Shaping a nanobody against an FkbM family methyltransferase

This site on an FkbM family methyltransferase from Erythrobacteraceae poses a mixed chemical problem. Strands, helices and loops bring backbone groups, greasy side chains and charges close together, and a binder must cover the nonpolar surface without burying polar groups that have no partner. The binder here is a nanobody of 123 residues. All structures and binding outcomes below are computational estimates, and none has been measured.

Target sequence: MFLMTLGRVWRRTNRLISRAWLSTQVEPNDYRFERFGKGHNAWWTLADIQAGKVAYCGGVGRDATFDFELAERKGMDVHAFDPTPSSIEYMEAENQGRIRFHPWGMLDRDHVIRFYSSHNPADKIWFVENLHASDIFIEAHVFTVATIMEKLGHEQIELLKIDIEGSWGQVLGRMLVDRIFPRIVCVEFDSPAPLPRVRKTVKALKNAGYVLAQREKENCVFVRETR

Starting nanobody: QVQLVESGGGLVQAGGSLRLSCAASGRTSGLKIMAWFRQAPGKEREFVAAVTSYGVTIYADSVKGRFTISRDNAKNTVFLQMNSLKPEDTAVYYCAAGSFSIYDLRPEAVEYWGQGTQVTVSS

Backbone model:
């Protein structure tokens, strides 16, 4: 007999509660949606996105098929961001000039982080703290959305995808304080996603003029139209 | 094939600085990583620093805060700025390049080596 730990039960319960609440927050709308990407990184987003418009995709993991299809099917100017060693390795192998990749993190302030390897590099595991007294480290920059826009010379973002564990609230919160309003915000409210954090973020987006137009599990699409 | 040519080595007093460069020529389109290794007399060749084509930098902890690696992709050239040099930094410095993984920075994984340039730090 296998039983989940108490910590695992708490995280699962919070995710189910937040998912249930999110389902009540979708607003009726006439937007048309199109699906991009494959497998678990597939997302719905607005079908009327236009060639040449800028897309920022935060969080790549080891699957950039959504990002690639935005560029290849819709002609968007796609920029992807992920500072993690595993994502950098993936993009070195798979990108081949399809999109513009930056080994930068996104958060609510600019800073530098260091990733330290395990004693066995074949494990492909890196730590923010040097817990294993590793002899090597990777240096990675983390920026706000505003700083990224300045560095890349962008004045407007058509689509922002946030698929980063634990940091989506901080990124979006700072973005709104900086008065940056992408037309489309695609965000995964993944673990840890307790309802109070999810609700705070959704209300902040709504107060900035966004409507929650589409949801698939924790994957949410917010749209803001200019007046 | 790829050829790597190092320059910038020499003799310097402790606390001083040197800048190494390494130019790659030949079939350079597949070079995902350029790196520096070093070998002191009687010791094994050890990793110093690496930089990927996306500009991600990796360092040995022993050079933290003192050395800076950079790369010019258009010229297929890698640089190592060495500041606050110590006598312990005395070694032959080798340029390295290839498509090896940031997860495997052992000398055995390196595809191409330069001939090396001597760096000597006097006390």
């Amino acid at each position: 007999m296998f039983l989940m730990t108490l910590g695992r039960v708490w995280r699962r319960t919070n995710r189910l509660i937040s998912r249930a609440w999110l389902s009540t927050q979708v607003e009726p709308n006439d937007y048309r949606f199109e699906r991009f990407g494959k497998g678990h990184n597939a997302w719905w987003t607005l079908a009327d996105i236009q060639a040449g418009k800028v897309a920022y995709c935060g969080g790549v993991g080891r699957d950039a098929t959504f990002d690639f299809e935005l560029a290849e099917r819709k002609g968007m100017d796609v920029h992807a961001f992920d500072p993690t060693p595993s994502s950098i390795e993936y993009m070195e192998a798979e990108n081949q000039g399809r999109i513009r990749f930056h080994p930068w993190g996104m958060l609510d302030r600019d800073h530098v982080i260091r990733f330290y390897s395990s004693h066995n590099p074949a494990d492909k595991i890196w730590f923010v703290e040097n817990l294993h007294a590793s002899d090597i480290f990777i240096e990675a920059h983390v920026f706000t959305v505003a700083t990224i826009m300045e560095k890349l010379g962008h004045e407007q973002i058509e689509l922002l995808k946030i698929d980063i564990e634990g940091s989506w609230g901080q990124v979006l919160g700072r973005m709104l304080v900086d008065r940056i309003f992408p037309r489309i915000v695609c965000v995964e409210f993944d673990s840890p996603a307790p309802l109070p954090r999810v609700r705070k973020t959704v209300k902040a987006l709504k107060n900035a003029g966004y409507v929650l137009a589409q949801r698939e599990k924790e994957n949410c699409v917010f749209v803001r139209e200019t007046r | 094939q790829v050829q790597l040519v190092e320059s910038g080595g020499g003799l310097v007093q402790a606390g001083g600085s040197l800048r190494l460069s390494c130019a790659a020529s030949g079939r350079t389109s597949g070079l995902k990583i350029m790196a520096w290794f070093r070998q002191a007399p009687g010791k094994e060749r050890e990793f110093v620093a690496a930089v990927t084509s996306y500009g991600v930098t990796i360092y040995a902890d022993s050079v933290k805060g003192r050395f800076t690696i950079s790369r010019d992709n258009a010229k297929n050239t890698v640089f190592l700025q060495m500041n606050s040099l110590k006598p312990e930094d005395t070694a032959v410095y080798y340029c390295a390049a290839g498509s090896f993984s940031i997860y495997d920075l052992r000398p055995e994984a390196v595809e191409y080596w330069g001939q090396g340039t001597q760096v000597t730090v006097s006390s």

Residues are numbered sequentially along each chain, with no antibody numbering scheme. Each variant is made from, and compared with, the running best, which at first is the starting nanobody.

The nanobody's Thr57, in CDR2, makes a backbone-to-backbone hydrogen bond with the target's Glu139. What follows from phenylalanine in place of Thr57? The predicted effect is positive, and this variant becomes the running best. The backbone bond persists, while the nanobody's Tyr54 loses its contacts with target Met91 and Asn95. The new ring has no steady partner, so the contacts leave the gain unexplained.

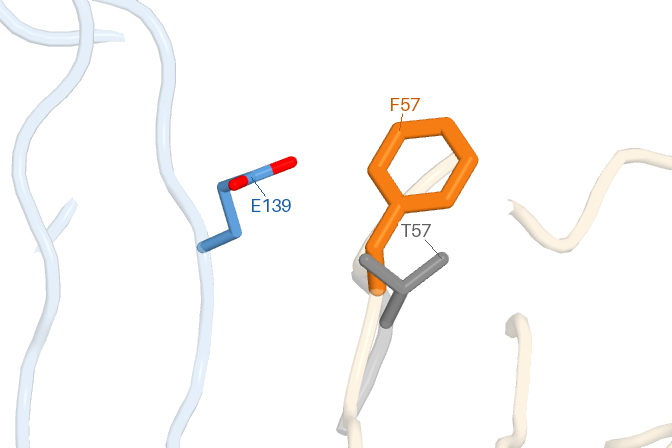
Phenylalanine in place of Thr57 beside target Glu139, with the old side chain gray, the new one orange and target residues blue. Here and below, any dashes link polar atoms that lie close in one sampled model; the text counts only contacts that most of the models share.

In CDR2, Tyr54 now rests against target Glu92, Phe101 and Pro103, while Tyr59 lies against target Phe137 and hydrogen-bonds to it through the backbone. How does the nanobody fare with phenylalanine in place of Tyr54 and valine in place of Tyr59? The predicted effect is strongly negative, and no reliable binding arrangement emerges. Losing the ring at 59 is a plausible cause, but the paired substitutions cannot be judged separately.

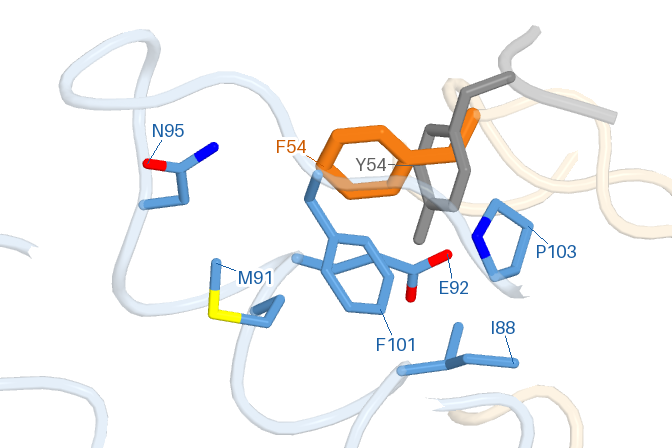
Phenylalanine in place of Tyr54, with target Ile88, Met91, Glu92, Asn95, Phe101 and Pro103.

What about tryptophan alone in place of Tyr59, the nanobody's partner for target Phe137? Here too the predicted effect is strongly negative, leaving the complex uncertain. Aromatic character is evidently not enough: the larger indole may fit poorly, or the tyrosine hydroxyl may matter.

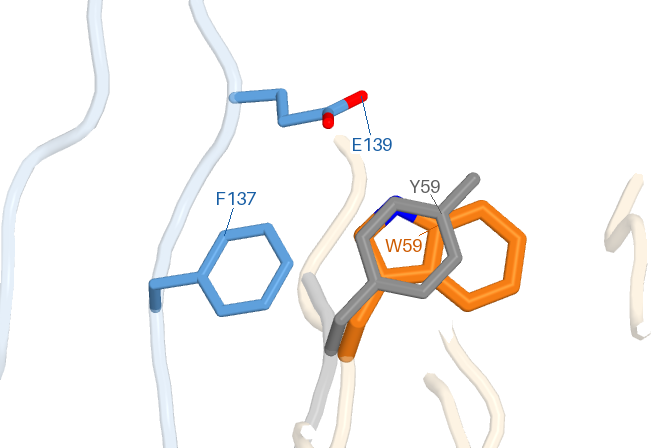
Tryptophan in place of Tyr59, with target Phe137 and Glu139.

Val56 of CDR2 nestles against target Ile88 and Pro103. What happens with proline in place of Val56? The substitution has a large negative predicted effect, and the nanobody cannot be placed with confidence. Proline is also nonpolar, but it restricts the backbone and lacks an amide hydrogen, which could distort the neighboring stretch that pairs with the target.

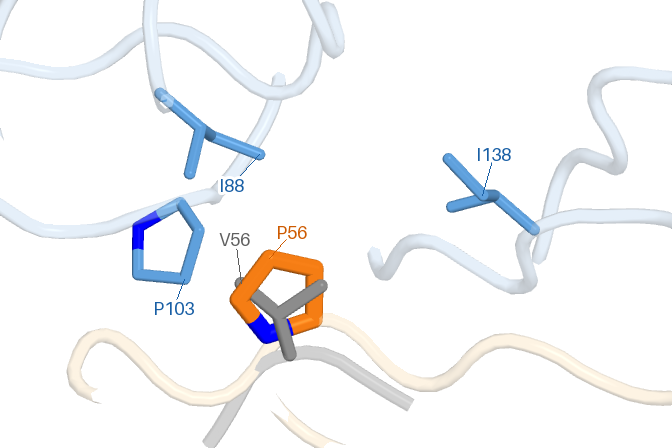
Proline in place of Val56, with target Ile88, Pro103 and Ile138.

The nanobody's Tyr59 meets target Phe137 with both backbone and side chain. How does asparagine in place of Tyr59 perform? Its predicted effect is sharply negative, with no dependable model of the complex. Asparagine could still offer the backbone bond, so the result suggests that tyrosine's particular shape and packing matter too.

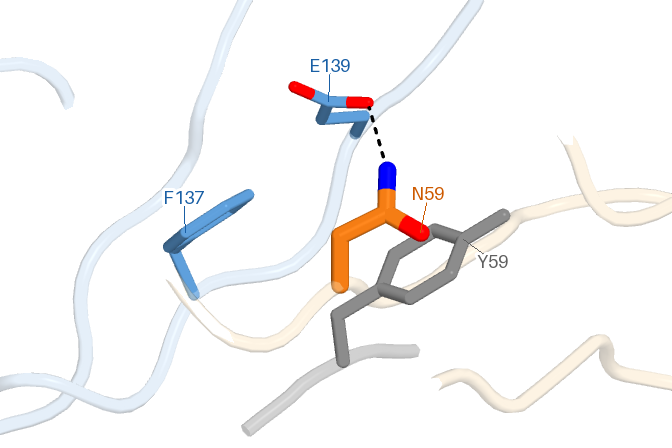
Asparagine in place of Tyr59, with target Phe137 and Glu139.

What comes of isoleucine in place of the nanobody's Tyr54, which spans target Glu92, Phe101 and Pro103? The predicted effect is positive, and Ile54 joins Phe57 in the running best. Of those contacts, isoleucine keeps only the one with Phe101. An aliphatic side chain may suit this nonpolar spot better than a hydroxyl-bearing ring, even though it touches less.

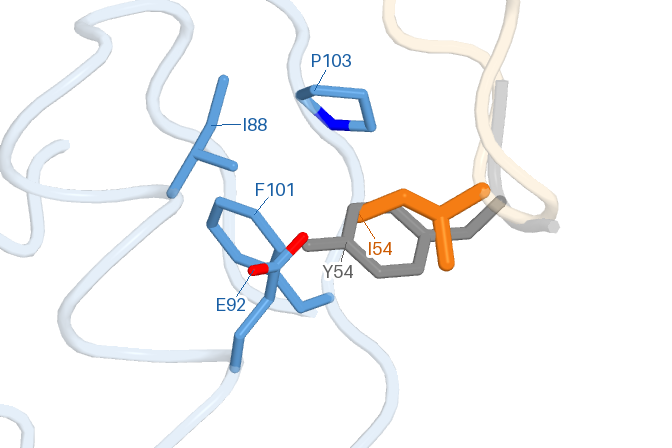
Isoleucine in place of Tyr54, with target Ile88, Glu92, Phe101 and Pro103.

Ile54 leans on target Phe101, and its CDR2 neighbor Gly55 only grazes target Pro103. What is the result of valine in place of Ile54 together with aspartate in place of Gly55? The pair has a negative predicted effect and is set aside. Both new residues merely brush Pro103, and the Phe101 contact is gone. Valine may be too short, or aspartate may constrain the loop or sit badly near nonpolar surface.

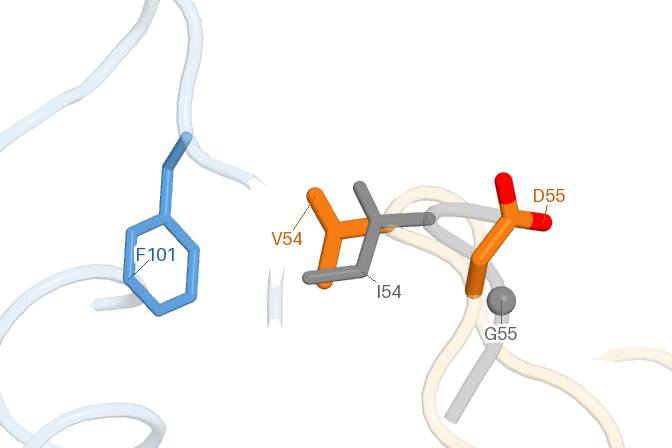
Valine in place of Ile54 and aspartate in place of Gly55, with target Phe101.

Ile58 of CDR2 sits against target Ile136. What does glutamate in place of Ile58 do? The predicted effect is heavily negative, and no trustworthy placement is found. A likely reason is that a carboxylate would have to give up water to lie against this hydrophobic strand.

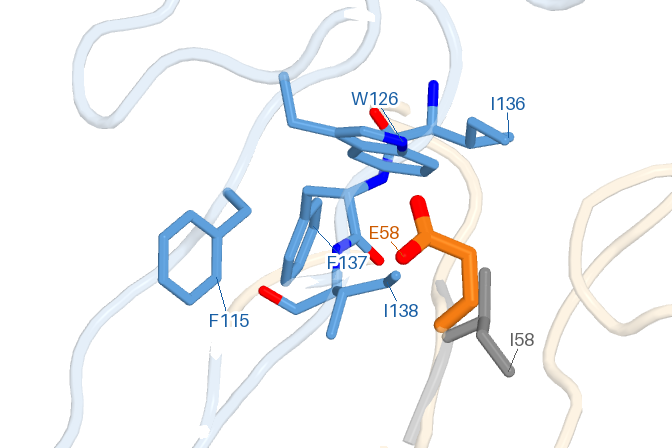
Glutamate in place of Ile58, laid onto the earlier design's pose, with target Phe115, Trp126, Ile136, Phe137 and Ile138.

In CDR3, Ile102 makes only glancing contact with target Ile136 and Ile138, while Tyr103 lies against target Glu89, Lys124 and Trp126. What happens with phenylalanine in place of Ile102 and methionine in place of Tyr103? Together they have a positive predicted effect, and both enter the running best. Phe102 reaches target Pro85, Ile88, Glu92 and Ile138, bridging helix and strand. Met103 keeps Lys124 and Trp126 and adds a backbone hydrogen bond with target Ala122. The ring may fill empty space while the flexible methionine lets the loop settle, but neither can be credited alone.

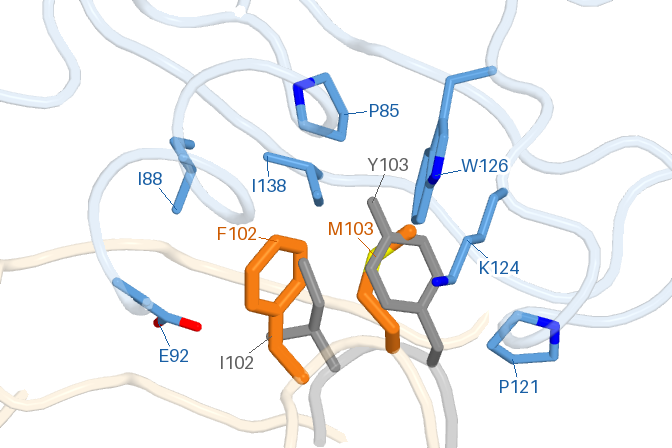
Phenylalanine in place of Ile102 and methionine in place of Tyr103, with target Pro85, Ile88, Glu92, Pro121, Lys124, Trp126 and Ile138.

Ile33 in CDR1 has no lasting contact with the target. Does methionine in place of Ile33 change anything? The predicted effect is about neutral, so isoleucine stays. Methionine finds no steady partner either, consistent with a position outside the interface.

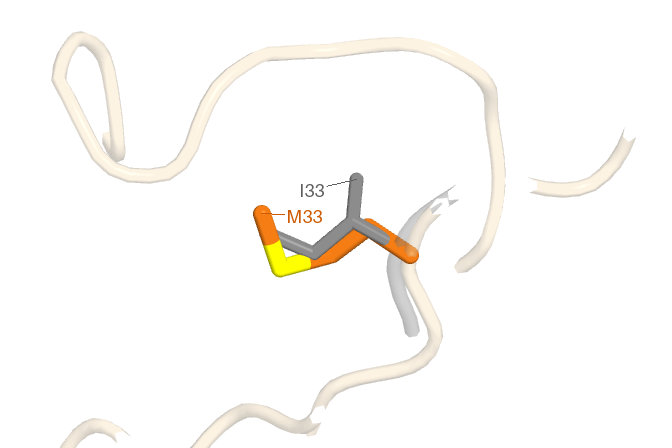
Methionine in place of Ile33, with no target residue near enough to be drawn.

The nanobody's Ile58 now touches both Ile136 and Ile138 of the target. How does alanine in place of Ile58 compare? The predicted effect is negative, and Ile58 is retained. Alanine only skims target Phe137 and Ile138, although the nanobody's Leu105 gains contact with Ile136. A methyl group probably covers too little of the strand, which together with the glutamate result points to a need for nonpolar bulk.

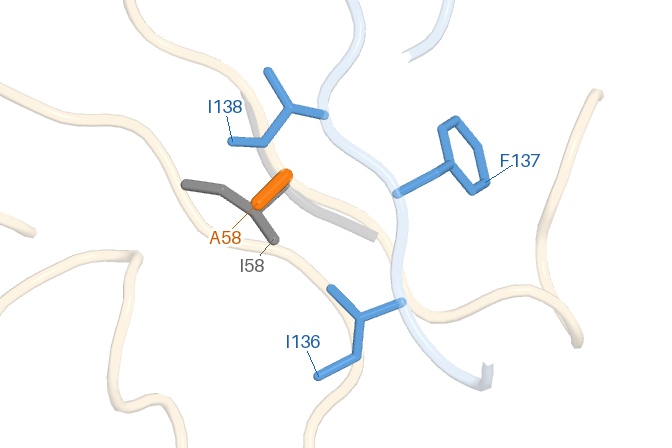
Alanine in place of Ile58, with target Ile136, Phe137 and Ile138.

In CDR3, Phe102 contacts target Pro85, Ile88, Glu92 and Ile138, and Met103 meets target Ala122, Lys124 and Trp126. What follows from arginine in place of Phe102 and phenylalanine in place of Met103? This variant is dropped, as its predicted effect is negative. Arg102 forms a salt bridge with Glu92 but gives up the ring's packing, and Phe103 holds only Trp126. Elsewhere, the nanobody's Phe57 gains target His141 and its Ile58 loses target Ile138. The salt bridge seems not to repay these losses, though the blame cannot be divided between the substitutions.

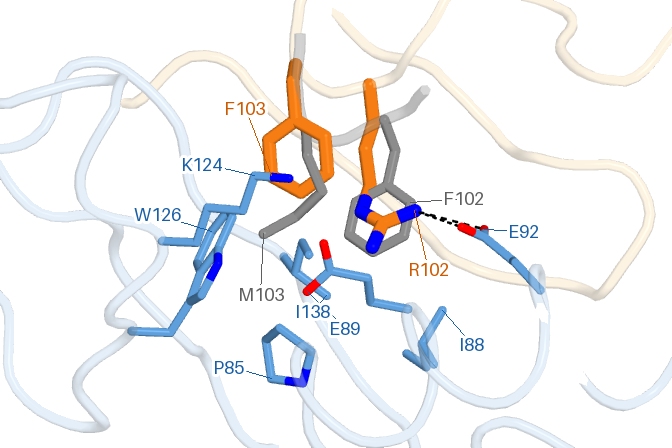
Arginine in place of Phe102 and phenylalanine in place of Met103, with target Pro85, Ile88, Glu89, Glu92, Lys124, Trp126 and Ile138.

The nanobody's Ile58 covers target Ile136 and Ile138, and its Phe102 links Ile138 to the helix around target Ile88. What about threonine in place of Ile58 with isoleucine in place of Phe102? The predicted effect is strongly negative, and the binding geometry becomes uncertain. Both substitutions remove nonpolar bulk near Ile138, which may weaken the same patch from two sides; their separate shares are unknown.

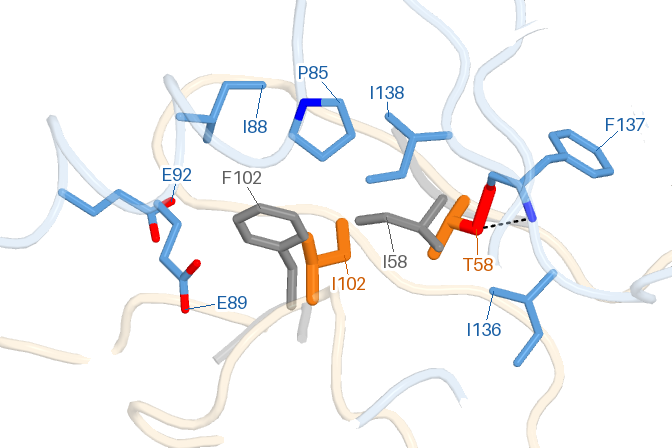
Threonine in place of Ile58 and isoleucine in place of Phe102, with target Pro85, Ile88, Glu89, Glu92, Ile136, Phe137 and Ile138.

How does methionine do in place of the nanobody's Ile54, which contacts target Phe101? The predicted effect is negligible, and the running best is unchanged. Methionine keeps Phe101 and also reaches target Glu92. Either aliphatic side chain appears adequate, and the added contact brings no clear benefit.

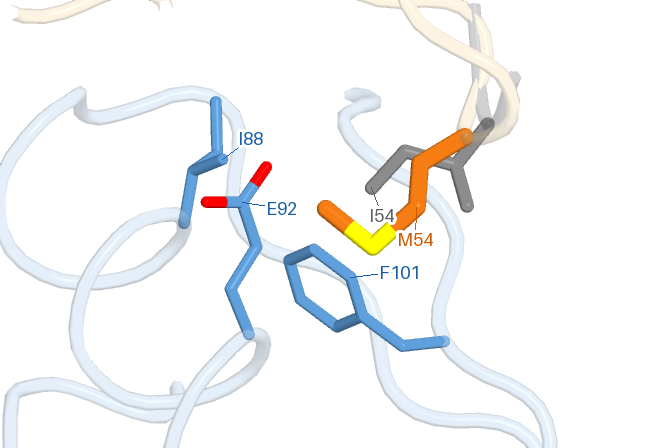
Methionine in place of Ile54, with target Ile88, Glu92 and Phe101.

The nanobody's Phe57 pairs with target Glu139 through the backbone. What is the outcome with arginine in place of Phe57? A negative effect is predicted, so phenylalanine remains. Arginine preserves the backbone bond and adds a hydrogen bond to target His141, but forms no salt bridge with Glu139. Threonine, phenylalanine and arginine all make the same backbone bond, and the contacts do not explain why phenylalanine fares best.

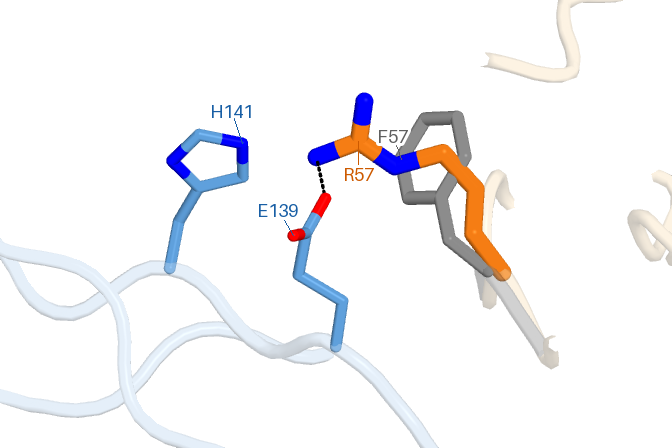
Arginine in place of Phe57, with target Glu139 and His141.

In CDR2, Ile54 touches target Phe101, while Tyr59 bonds to the backbone of target Phe137 and lies against both it and Glu139. What comes of methionine in place of Ile54 plus arginine in place of Tyr59? The predicted effect is severely negative, with no convincing complex. Since Met54 alone was neutral, Arg59 is the likely cause. It lacks tyrosine's ring and may also bring positive charge near target Arg114.

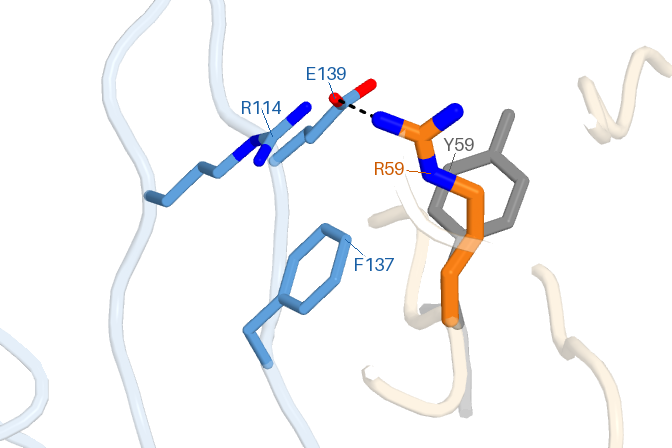
Arginine in place of Tyr59, with target Arg114, Phe137 and Glu139.

The nanobody's Tyr59 lies over target Phe137 and Glu139, and its Phe102 over target Pro85, Ile88, Glu92 and Ile138. What happens with alanine in place of Tyr59 and glutamine in place of Phe102? The predicted effect is large and negative, and the nanobody's position is unresolved. Each substitution removes a ring from the interface. Earlier results at 59 suggest that alanine could be enough to cause this, so little can be concluded about glutamine.

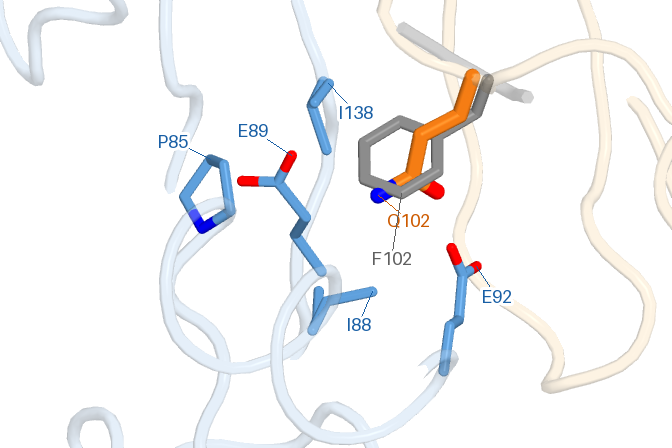
Glutamine in place of Phe102, with target Pro85, Ile88, Glu89, Glu92 and Ile138.

The best design overall carries isoleucine in place of Tyr54, phenylalanine in place of Thr57, phenylalanine in place of Ile102 and methionine in place of Tyr103. Its predicted binding is far better than that of the starting nanobody, and its interface is modelled with confidence.

Final nanobody: QVQLVESGGGLVQAGGSLRLSCAASGRTSGLKIMAWFRQAPGKEREFVAAVTSIGVFIYADSVKGRFTISRDNAKNTVFLQMNSLKPEDTAVYYCAAGSFSFMDLRPEAVEYWGQGTQVTVSS

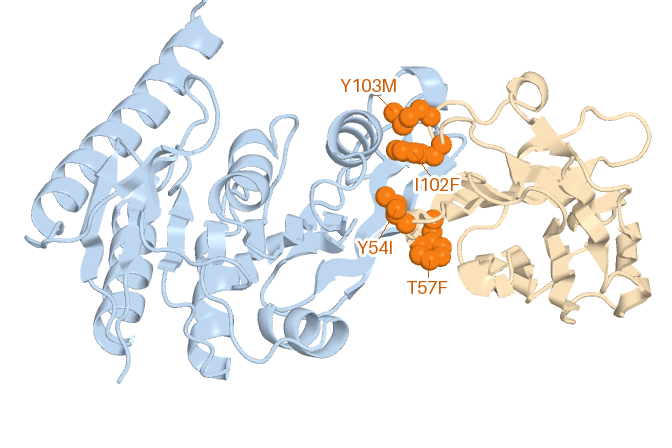
The whole final complex, with the target pale blue, the nanobody pale orange and the side chains that differ from the start as orange spheres.

For this target, the predictions favor backbone pairing supported by well-fitted nonpolar side chains. Nanobody residues 57, 59 and 61 bond to the backbone of target Glu139, Phe137 and Asp135. Along that stretch, the preferred choices are phenylalanine at 57, a bulky hydrophobe such as isoleucine at 58 against target Ile136 and Ile138, and tyrosine at 59, where every variant with a replacement fares much worse. The framework's Phe47, Asp61 and Lys64 also contact the target but were never varied.

Nearby, the predictions favor isoleucine or methionine at 54 against target Phe101, and valine at 56 against target Ile88, Pro103 and Ile138. In CDR3 they favor Phe102 and Met103 as a pair, the ring between helix and strand and the methionine against target Lys124 and Trp126. They argue against proline at 56, charge or a small side chain at 58, arginine at 57, and trading CDR3's nonpolar packing for a salt bridge.